The target was a DUF4442 domain-containing protein from Acinetobacter, possibly just one domain of it. The site combined a helical surface with a neighbouring strand and its loops. All structures and outcomes here were computed, and none was measured.

Target sequence: MQKHRAVLNHLGTVHAIAMCNMAELAGGTMTDATVPKTHRWIPKGMQVEYVKKATTDLIAIATPAEPNFIWNEGSDYLVNVEIKDTAEEVIFRAVITMWVSVKK

Starting design, a 90-residue minibinder: LRVRYPNVEDEEARELARYARRLLEERVGADELDDYEALVFEISPDAYLVLIRDKNGNPVMPVMRAAPGAVVSRDETRRIVREGLREADQ

Structure prediction before any mutation:
Amino acid sequence: MQKHRAVLNHLGTVHAIAMCNMAELAGGTMTDATVPKTHRWIPKGMQVEYVKKATTDLIAIATPAEPNFIWNEGSDYLVNVEIKDTAEEVIFRAVITMWVSVKK
Amino acid sequence: LRVRYPNVEDEEARELARYARRLLEERVGADELDDYEALVFEISPDAYLVLIRDKNGNPVMPVMRAAPGAVVSRDETRRIVREGLREADQ
């Protein structure tokens, strides 16, 4: 069975939601694997730019905005995400703000 | 760059690993690649994840590939990654 069943609506918004979910997953995976056990994190928000429609498999790349981040009592941890198509063109950009704070 | 496949090694996983290697090389340079390790996961039937760790074990650049409309659970991804990291650290 072919697995590329697209779900379309008359406004094309399914692709936009899927890209946000993909970005949140990539960014959350980075954050969850990075944050020390002494800290917890929650997403505070995401700023997005929809560059163009997605018609292929997509690749999301998450990187920290500040590679040498220092953990404190509570701070914003920013994650940059780009989503590219199979032609390596950026179709979506996001910056995710994670609230990272000490447990207790 | 040392590449490991904790749960699935198929052509899609290998292709994503090669792509992630190229991105890492662009970021750190070819001479630095040996300081990193990549773990490749199938996190759902239509989605793959590469987690790259530096020499201190810190993740630096997750790369995820998914078909349009793939459904992926954060909790299930968390479980898969934690299990794979535990096995890699043995």

The binder's fourth strand paired with the target strand running from Leu58 to Ala62, flanked by the binder's first and third helices. Each step edited the reference, the best design so far.

## Step 1: positions 19 and 65

Serine in place of both Tyr19 and Arg65 was likely a large setback. Tyr19 had rested against target Ile59 and Glu88, whereas serine made no lasting contact. Ser65 still touched target Ile59 but lost the salt bridge to Asp57. The binder shifted and gave up a backbone hydrogen bond, suggesting that one or both long side chains had steadied it.

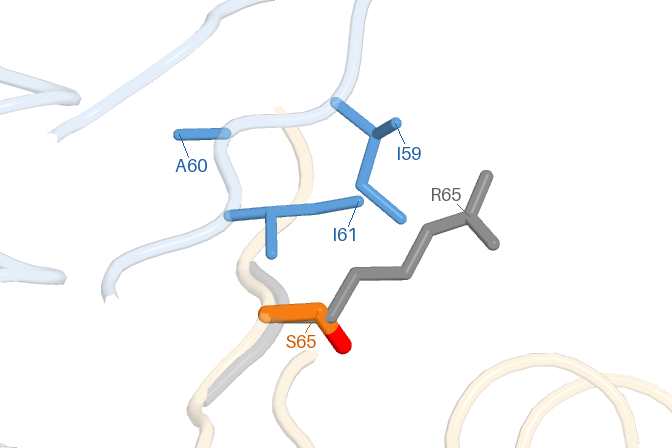
Serine in place of Arg65 near target Ile59, Ala60 and Ile61, with the old binder overlaid on the new pose (old side chain gray, new orange, target blue). These views use one predicted model apiece and draw its polar contacts as dashes; the text goes by what most predictions agree on, which may be fewer bonds.

## Step 2: positions 23 and 74

The binder bearing lysine in place of both Leu23 and Arg74 outperformed the reference in the prediction. Lys23 kept leucine's contact with target Ile61 and, despite the nearby positive Lys84, formed a salt bridge to Glu88, replacing one from binder Arg22. Binder Tyr19 gained a hydrogen bond to that same glutamate. Lys74 retained the bridge to target Glu24 and added contact with Leu25. Both edits were carried forward.

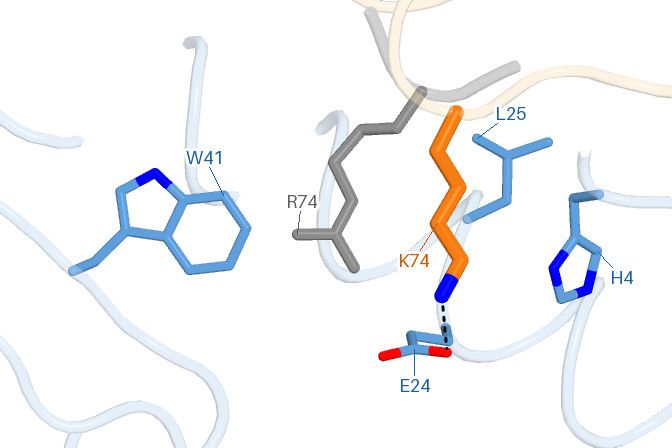
Lysine in place of Arg74, with target His4, Glu24, Leu25 and Trp41.

## Step 3: positions 27 and 69

Per the model, asparagine in place of Arg27 with alanine in place of Gly69 probably impaired recognition of the target. The shorter asparagine lost arginine's contact with target Thr63. Position 69 had no stable contact either way, although neighbouring Pro68 left target Asp57 and met His15. Either edit could have been responsible.

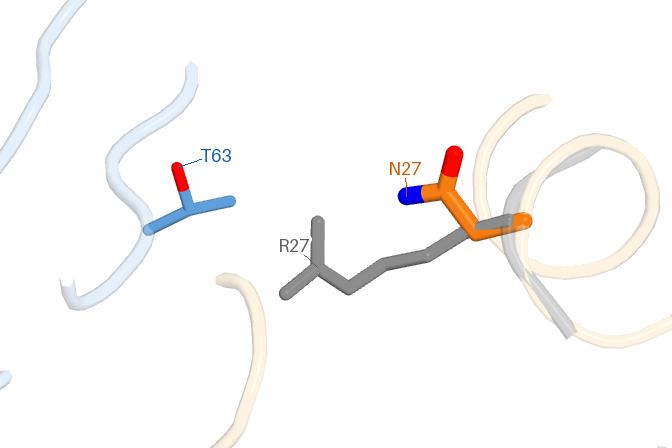
Asparagine in place of Arg27, with target Thr63.

## Step 4: positions 65 and 82

The variant with valine in place of Arg65 and phenylalanine in place of Arg82 was, as modelled, a much weaker binder. Salt bridges to target Asp57 and Asp32 both vanished. Valine touched only target Ile59, and phenylalanine found no partner. Binder Pro62 also lost its backbone hydrogen bond, so the damage extended to the strand pairing.

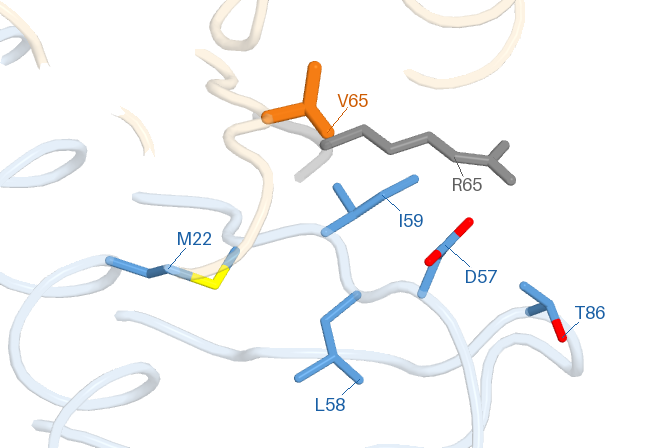
Valine in place of Arg65, with target Met22, Asp57, Leu58, Ile59 and Thr86.

## Step 5: positions 23 and 61

For arginine in place of Lys23 with phenylalanine in place of Met61, the prediction was a loss of affinity. Arginine still lay against target Ile61 but, despite its charge, made no bridge to Glu88. Phenylalanine preserved methionine's contacts with target Ile61 and Thr63. The missing bridge was a plausible cause, though neither edit was tested alone.

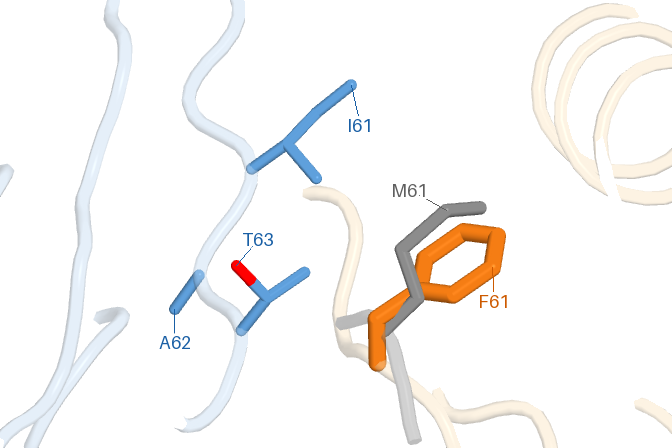
Phenylalanine in place of Met61, with target Ile61, Ala62 and Thr63.

## Step 6: positions 63 and 64

Applied to the reference, phenylalanine in place of Val63 and glycine in place of Met64 strongly disfavored predicted binding. Val63 had touched target Ile61, while Met64 had covered Met22 and Leu25 and hydrogen-bonded through its backbone to Ala60. The variant could not be placed reliably. Glycine removes a side chain and loosens a strand, which may have contributed.

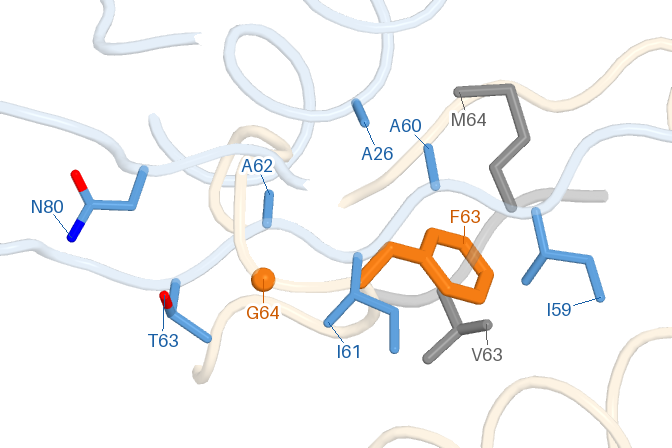
Glycine in place of Met64 and phenylalanine in place of Val63, overlaid on the earlier pose, with target Ala26, Ile59 to Thr63 and Asn80.

## Step 7: positions 64 and 69

Phenylalanine in place of Met64 with tryptophan in place of Gly69 was likely a major setback. Again no trustworthy pose emerged. The surface around target Met22 and Leu25 may have needed a side chain both hydrophobic and flexible, but replacing a loop glycine with bulky tryptophan could also have done harm.

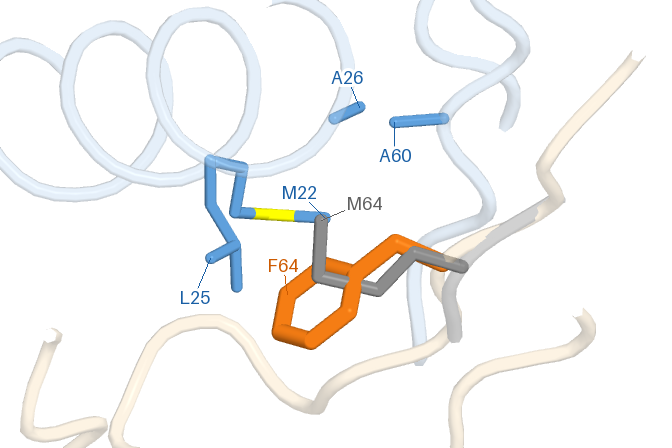
Phenylalanine in place of Met64, with target Met22, Leu25, Ala26 and Ala60.

## Step 8: positions 61 and 70

The binder bearing lysine in place of Met61 and leucine in place of Ala70 was predicted to underperform the reference. Lysine kept target Ile61 but lost Thr63, and binder Lys23 and Arg27 also lost contacts along that strand. Leucine merely grazed target Ala18 and Asn21, which alanine had not reached. A charge may have suited this uncharged patch poorly.

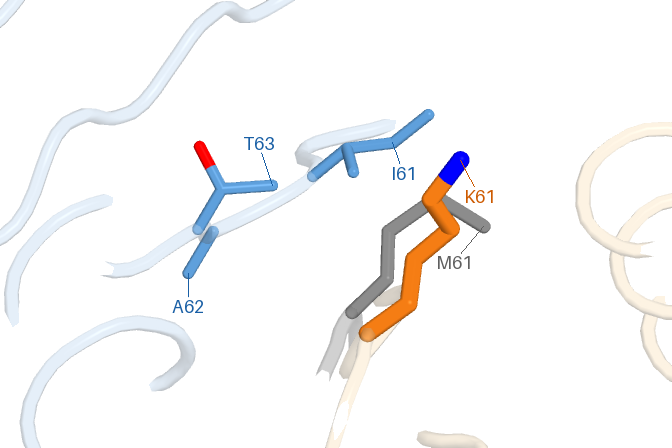
Lysine in place of Met61, with target Ile61, Ala62 and Thr63.

## Step 9: positions 62 and 78

According to the model, leucine in place of both Pro62 and Arg78 probably enhanced recognition. Leu62 kept proline's contact with target Met30 and its backbone hydrogen bond to Ala62, and also reached Ala26 and Thr29. Position 78 moved from target Trp41 to Thr29 and Asp32. Binder Leu49, Leu51 and Pro59 gained contacts on the same helix, suggesting a more complete hydrophobic seal. This design became the reference.

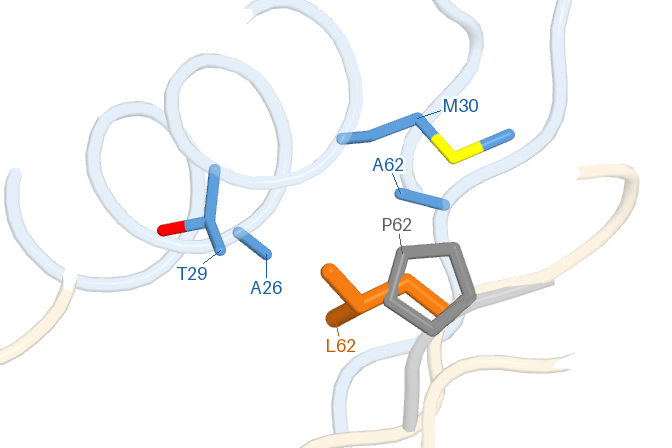
Leucine in place of Pro62, with target Ala26, Thr29, Met30 and Ala62.

## Step 10: positions 62 and 78

Modelled with the target, the variant with lysine in place of Leu62 and methionine in place of Leu78 seemed a far weaker binder. Methionine kept leucine's partners. Lysine hydrogen-bonded to target Thr29 but lost Ala26, and binder Leu49, Leu51 and Val81 came away from the helix. One hydrogen bond probably could not repay burying a charge.

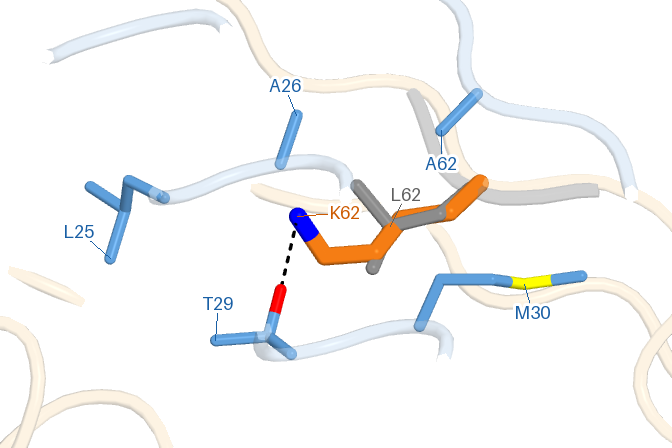
Lysine in place of Leu62, with target Leu25, Ala26, Thr29, Met30 and Ala62.

## Step 11: positions 65 and 74

Isoleucine in place of Arg65 with histidine in place of Lys74 brought no predicted change in affinity. Isoleucine lost the salt bridge yet touched both target Asp57 and Ile59, where serine and valine had touched only Ile59. Reach may therefore have mattered more than charge. Histidine kept target Leu25 and also touched Glu24.

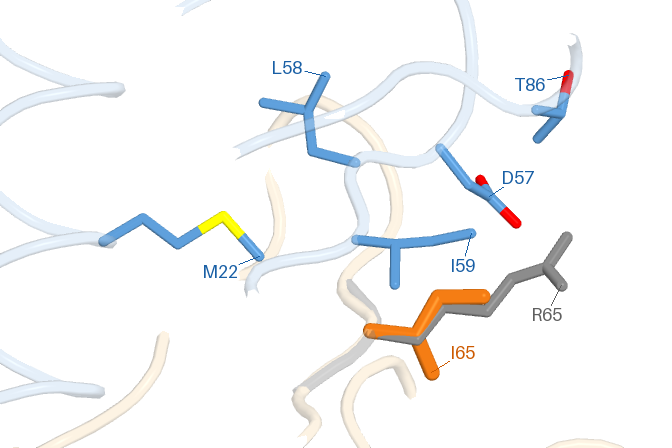
Isoleucine in place of Arg65, with target Met22, Asp57, Leu58, Ile59 and Thr86.

## Step 12: positions 68 and 82

Applied to the reference, isoleucine in place of Pro68 and glutamate in place of Arg82 were neutral for computed binding. Isoleucine kept target Thr56 and traded Asp57 for Val14 and Thr55. Glutamate put a like charge beside target Asp32, so that salt bridge appeared dispensable, unless the two edits offset each other.

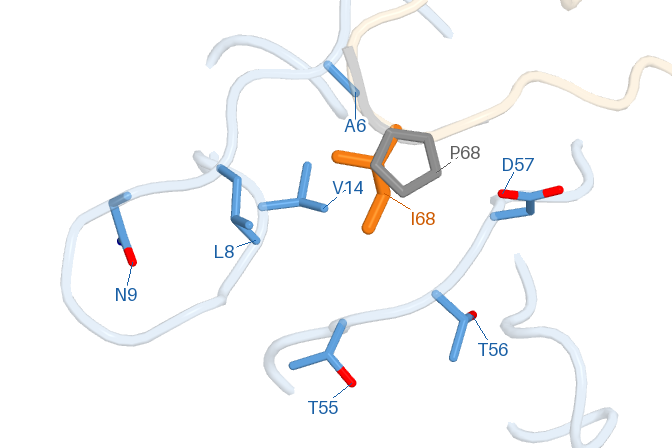
Isoleucine in place of Pro68, with nearby target residues including Val14, Thr55, Thr56 and Asp57.

## Step 13: positions 1 and 78

Valine in place of Leu1 with methionine in place of Leu78 was likely a wash. Position 1 stayed off the interface. Methionine kept target Asp32 and exchanged Thr29 for Gly28 and Trp41. Its tolerance here pointed to Lys62 as the cause of the decline in step 10.

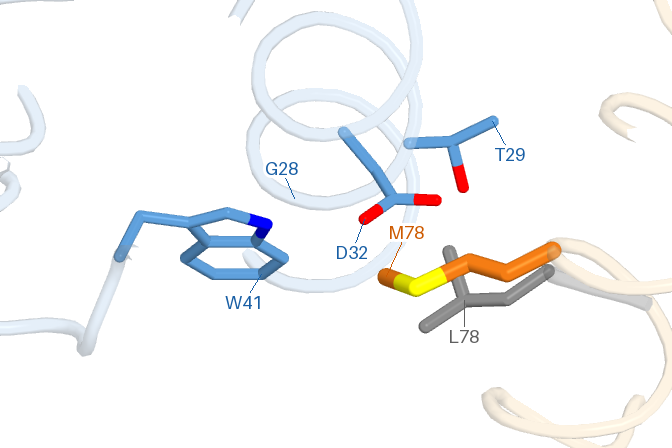
Methionine in place of Leu78, with target Gly28, Thr29, Asp32 and Trp41.

## Step 14: positions 23 and 63

The binder bearing arginine in place of Lys23 and tryptophan in place of Val63 fell short of the reference in the model. Arginine left target Ile61 and only brushed Glu88, again without a bridge. Tryptophan added target Ile59 to valine's Ile61, but binder Met61 and Arg65 each lost a contact, perhaps through crowding.

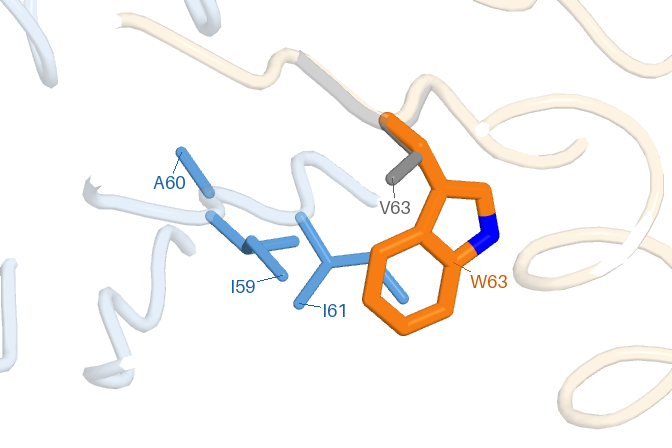
Tryptophan in place of Val63, with target Ile59, Ala60 and Ile61.

## Step 15: positions 68 and 71

Per the model, alanine in place of Pro68 with glutamine in place of Val71 probably left recognition intact. Alanine only skimmed the target loop where proline had met Thr56 and Asp57, and position 71 had no persistent contact before or after. This edge apparently contributed little.

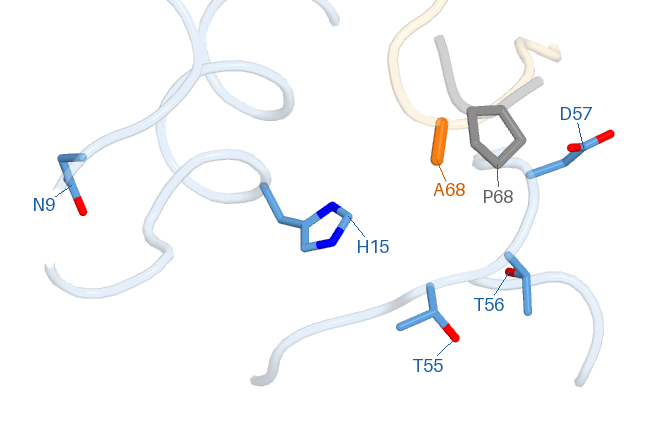
Alanine in place of Pro68, with target Asn9, His15, Thr55, Thr56 and Asp57.

## Step 16: positions 73 and 74

The modelled variant with valine in place of Ser73 and arginine in place of Lys74 seemed no different as a binder. Valine newly grazed target His4 and Arg5, while arginine kept Leu25 and added His4. Restoring arginine without apparent cost hinted that Lys23 had driven the gain in step 2.

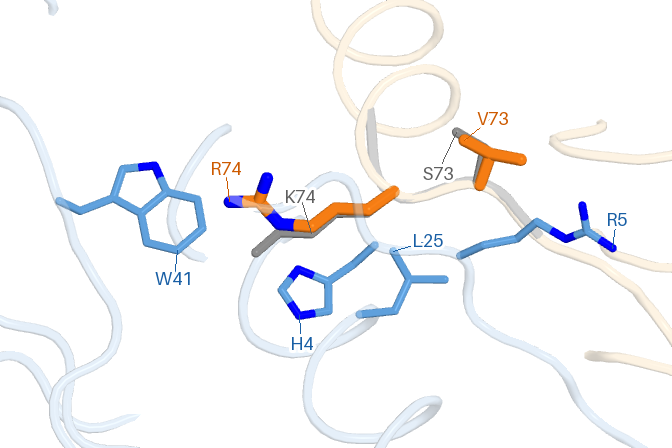
Arginine in place of Lys74 and valine in place of Ser73, with target His4, Arg5, Leu25 and Trp41.

## Step 17: positions 19 and 78

With phenylalanine in place of Tyr19 and tyrosine in place of Leu78, predicted affinity was essentially unchanged. Phenylalanine lost the hydrogen bond to target Glu88 but kept the packing and added Ile61, while binder Arg22 regained its bridge to Glu88. The ring thus seemed more important than the hydroxyl. Tyr78 spread further, onto target Leu25, Gly28 and Trp41, without evident benefit.

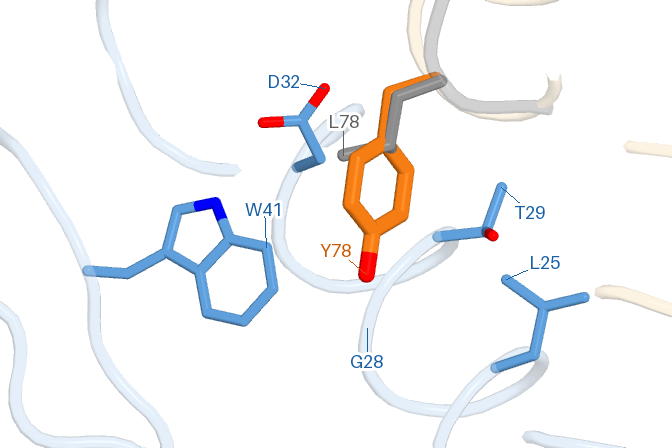
Tyrosine in place of Leu78, with target Leu25, Gly28, Thr29, Asp32 and Trp41.

## Step 18: positions 74 and 82

Glutamate in place of Lys74 and tyrosine in place of Arg82 neither favored nor disfavored predicted binding. Glutamate still touched target Leu25 despite the reversed charge, and tyrosine swapped the bridge to Asp32 for contact with Lys37. Neither position seemed to need a positive charge.

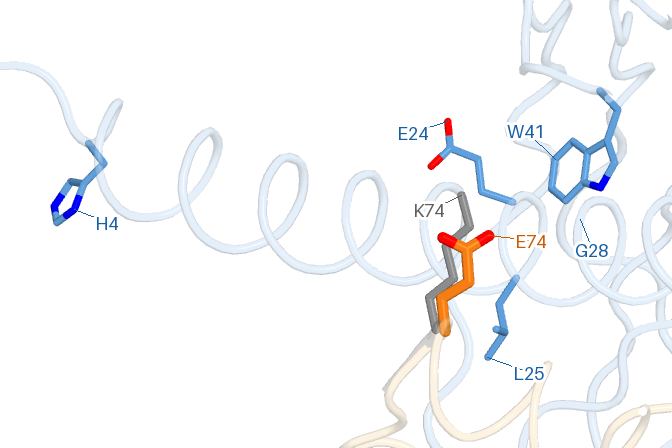
Glutamate in place of Lys74, with target His4, Glu24, Leu25, Gly28 and Trp41.

## What the target wanted

The best design came from step 9 and carried Lys23, Leu62, Lys74 and Leu78. It was predicted to bind far better than the start, with a confidently modelled interface.

Final design: LRVRYPNVEDEEARELARYARRKLEERVGADELDDYEALVFEISPDAYLVLIRDKNGNPVMLVMRAAPGAVVSKDETLRIVREGLREADQ

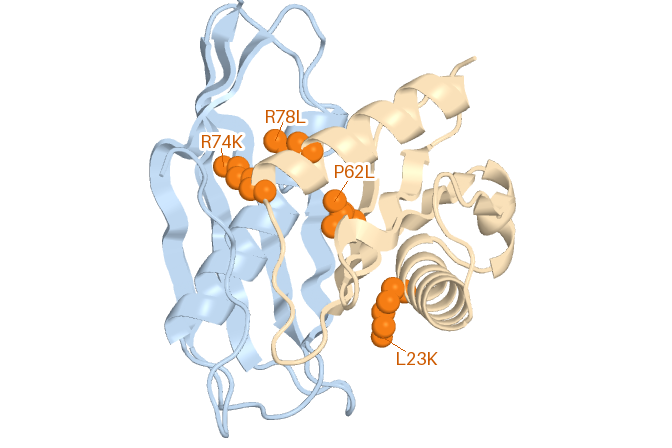
The final complex, target pale blue and binder pale orange, with side chains that differ from the start as orange spheres.

The predictions favored a paired strand, with binder residues 62, 64 and 66 hydrogen-bonded to the backbone of target Ala62, Ala60 and Leu58. On one face, they favored hydrophobic Leu62 and Met64 against the target helix from Met22 to Met30. On the other, they favored Met61 and compact Val63 on target Ile61, an aromatic ring at 19 over Ile59, lysine at 23 reaching Glu88, and arginine or isoleucine at 65 spanning Asp57 and Ile59. Binder positions 68, 74 and 82 tolerated varied chemistry, and 78 accepted leucine, methionine or tyrosine.

The clearest thing to avoid was a buried charge at binder position 62. Because edits came in pairs, the predictions argued less firmly against serine at 19, arginine at 23, asparagine at 27, lysine or phenylalanine at 61, large rings at 63, glycine or phenylalanine at 64, short side chains at 65 and replacing Gly69.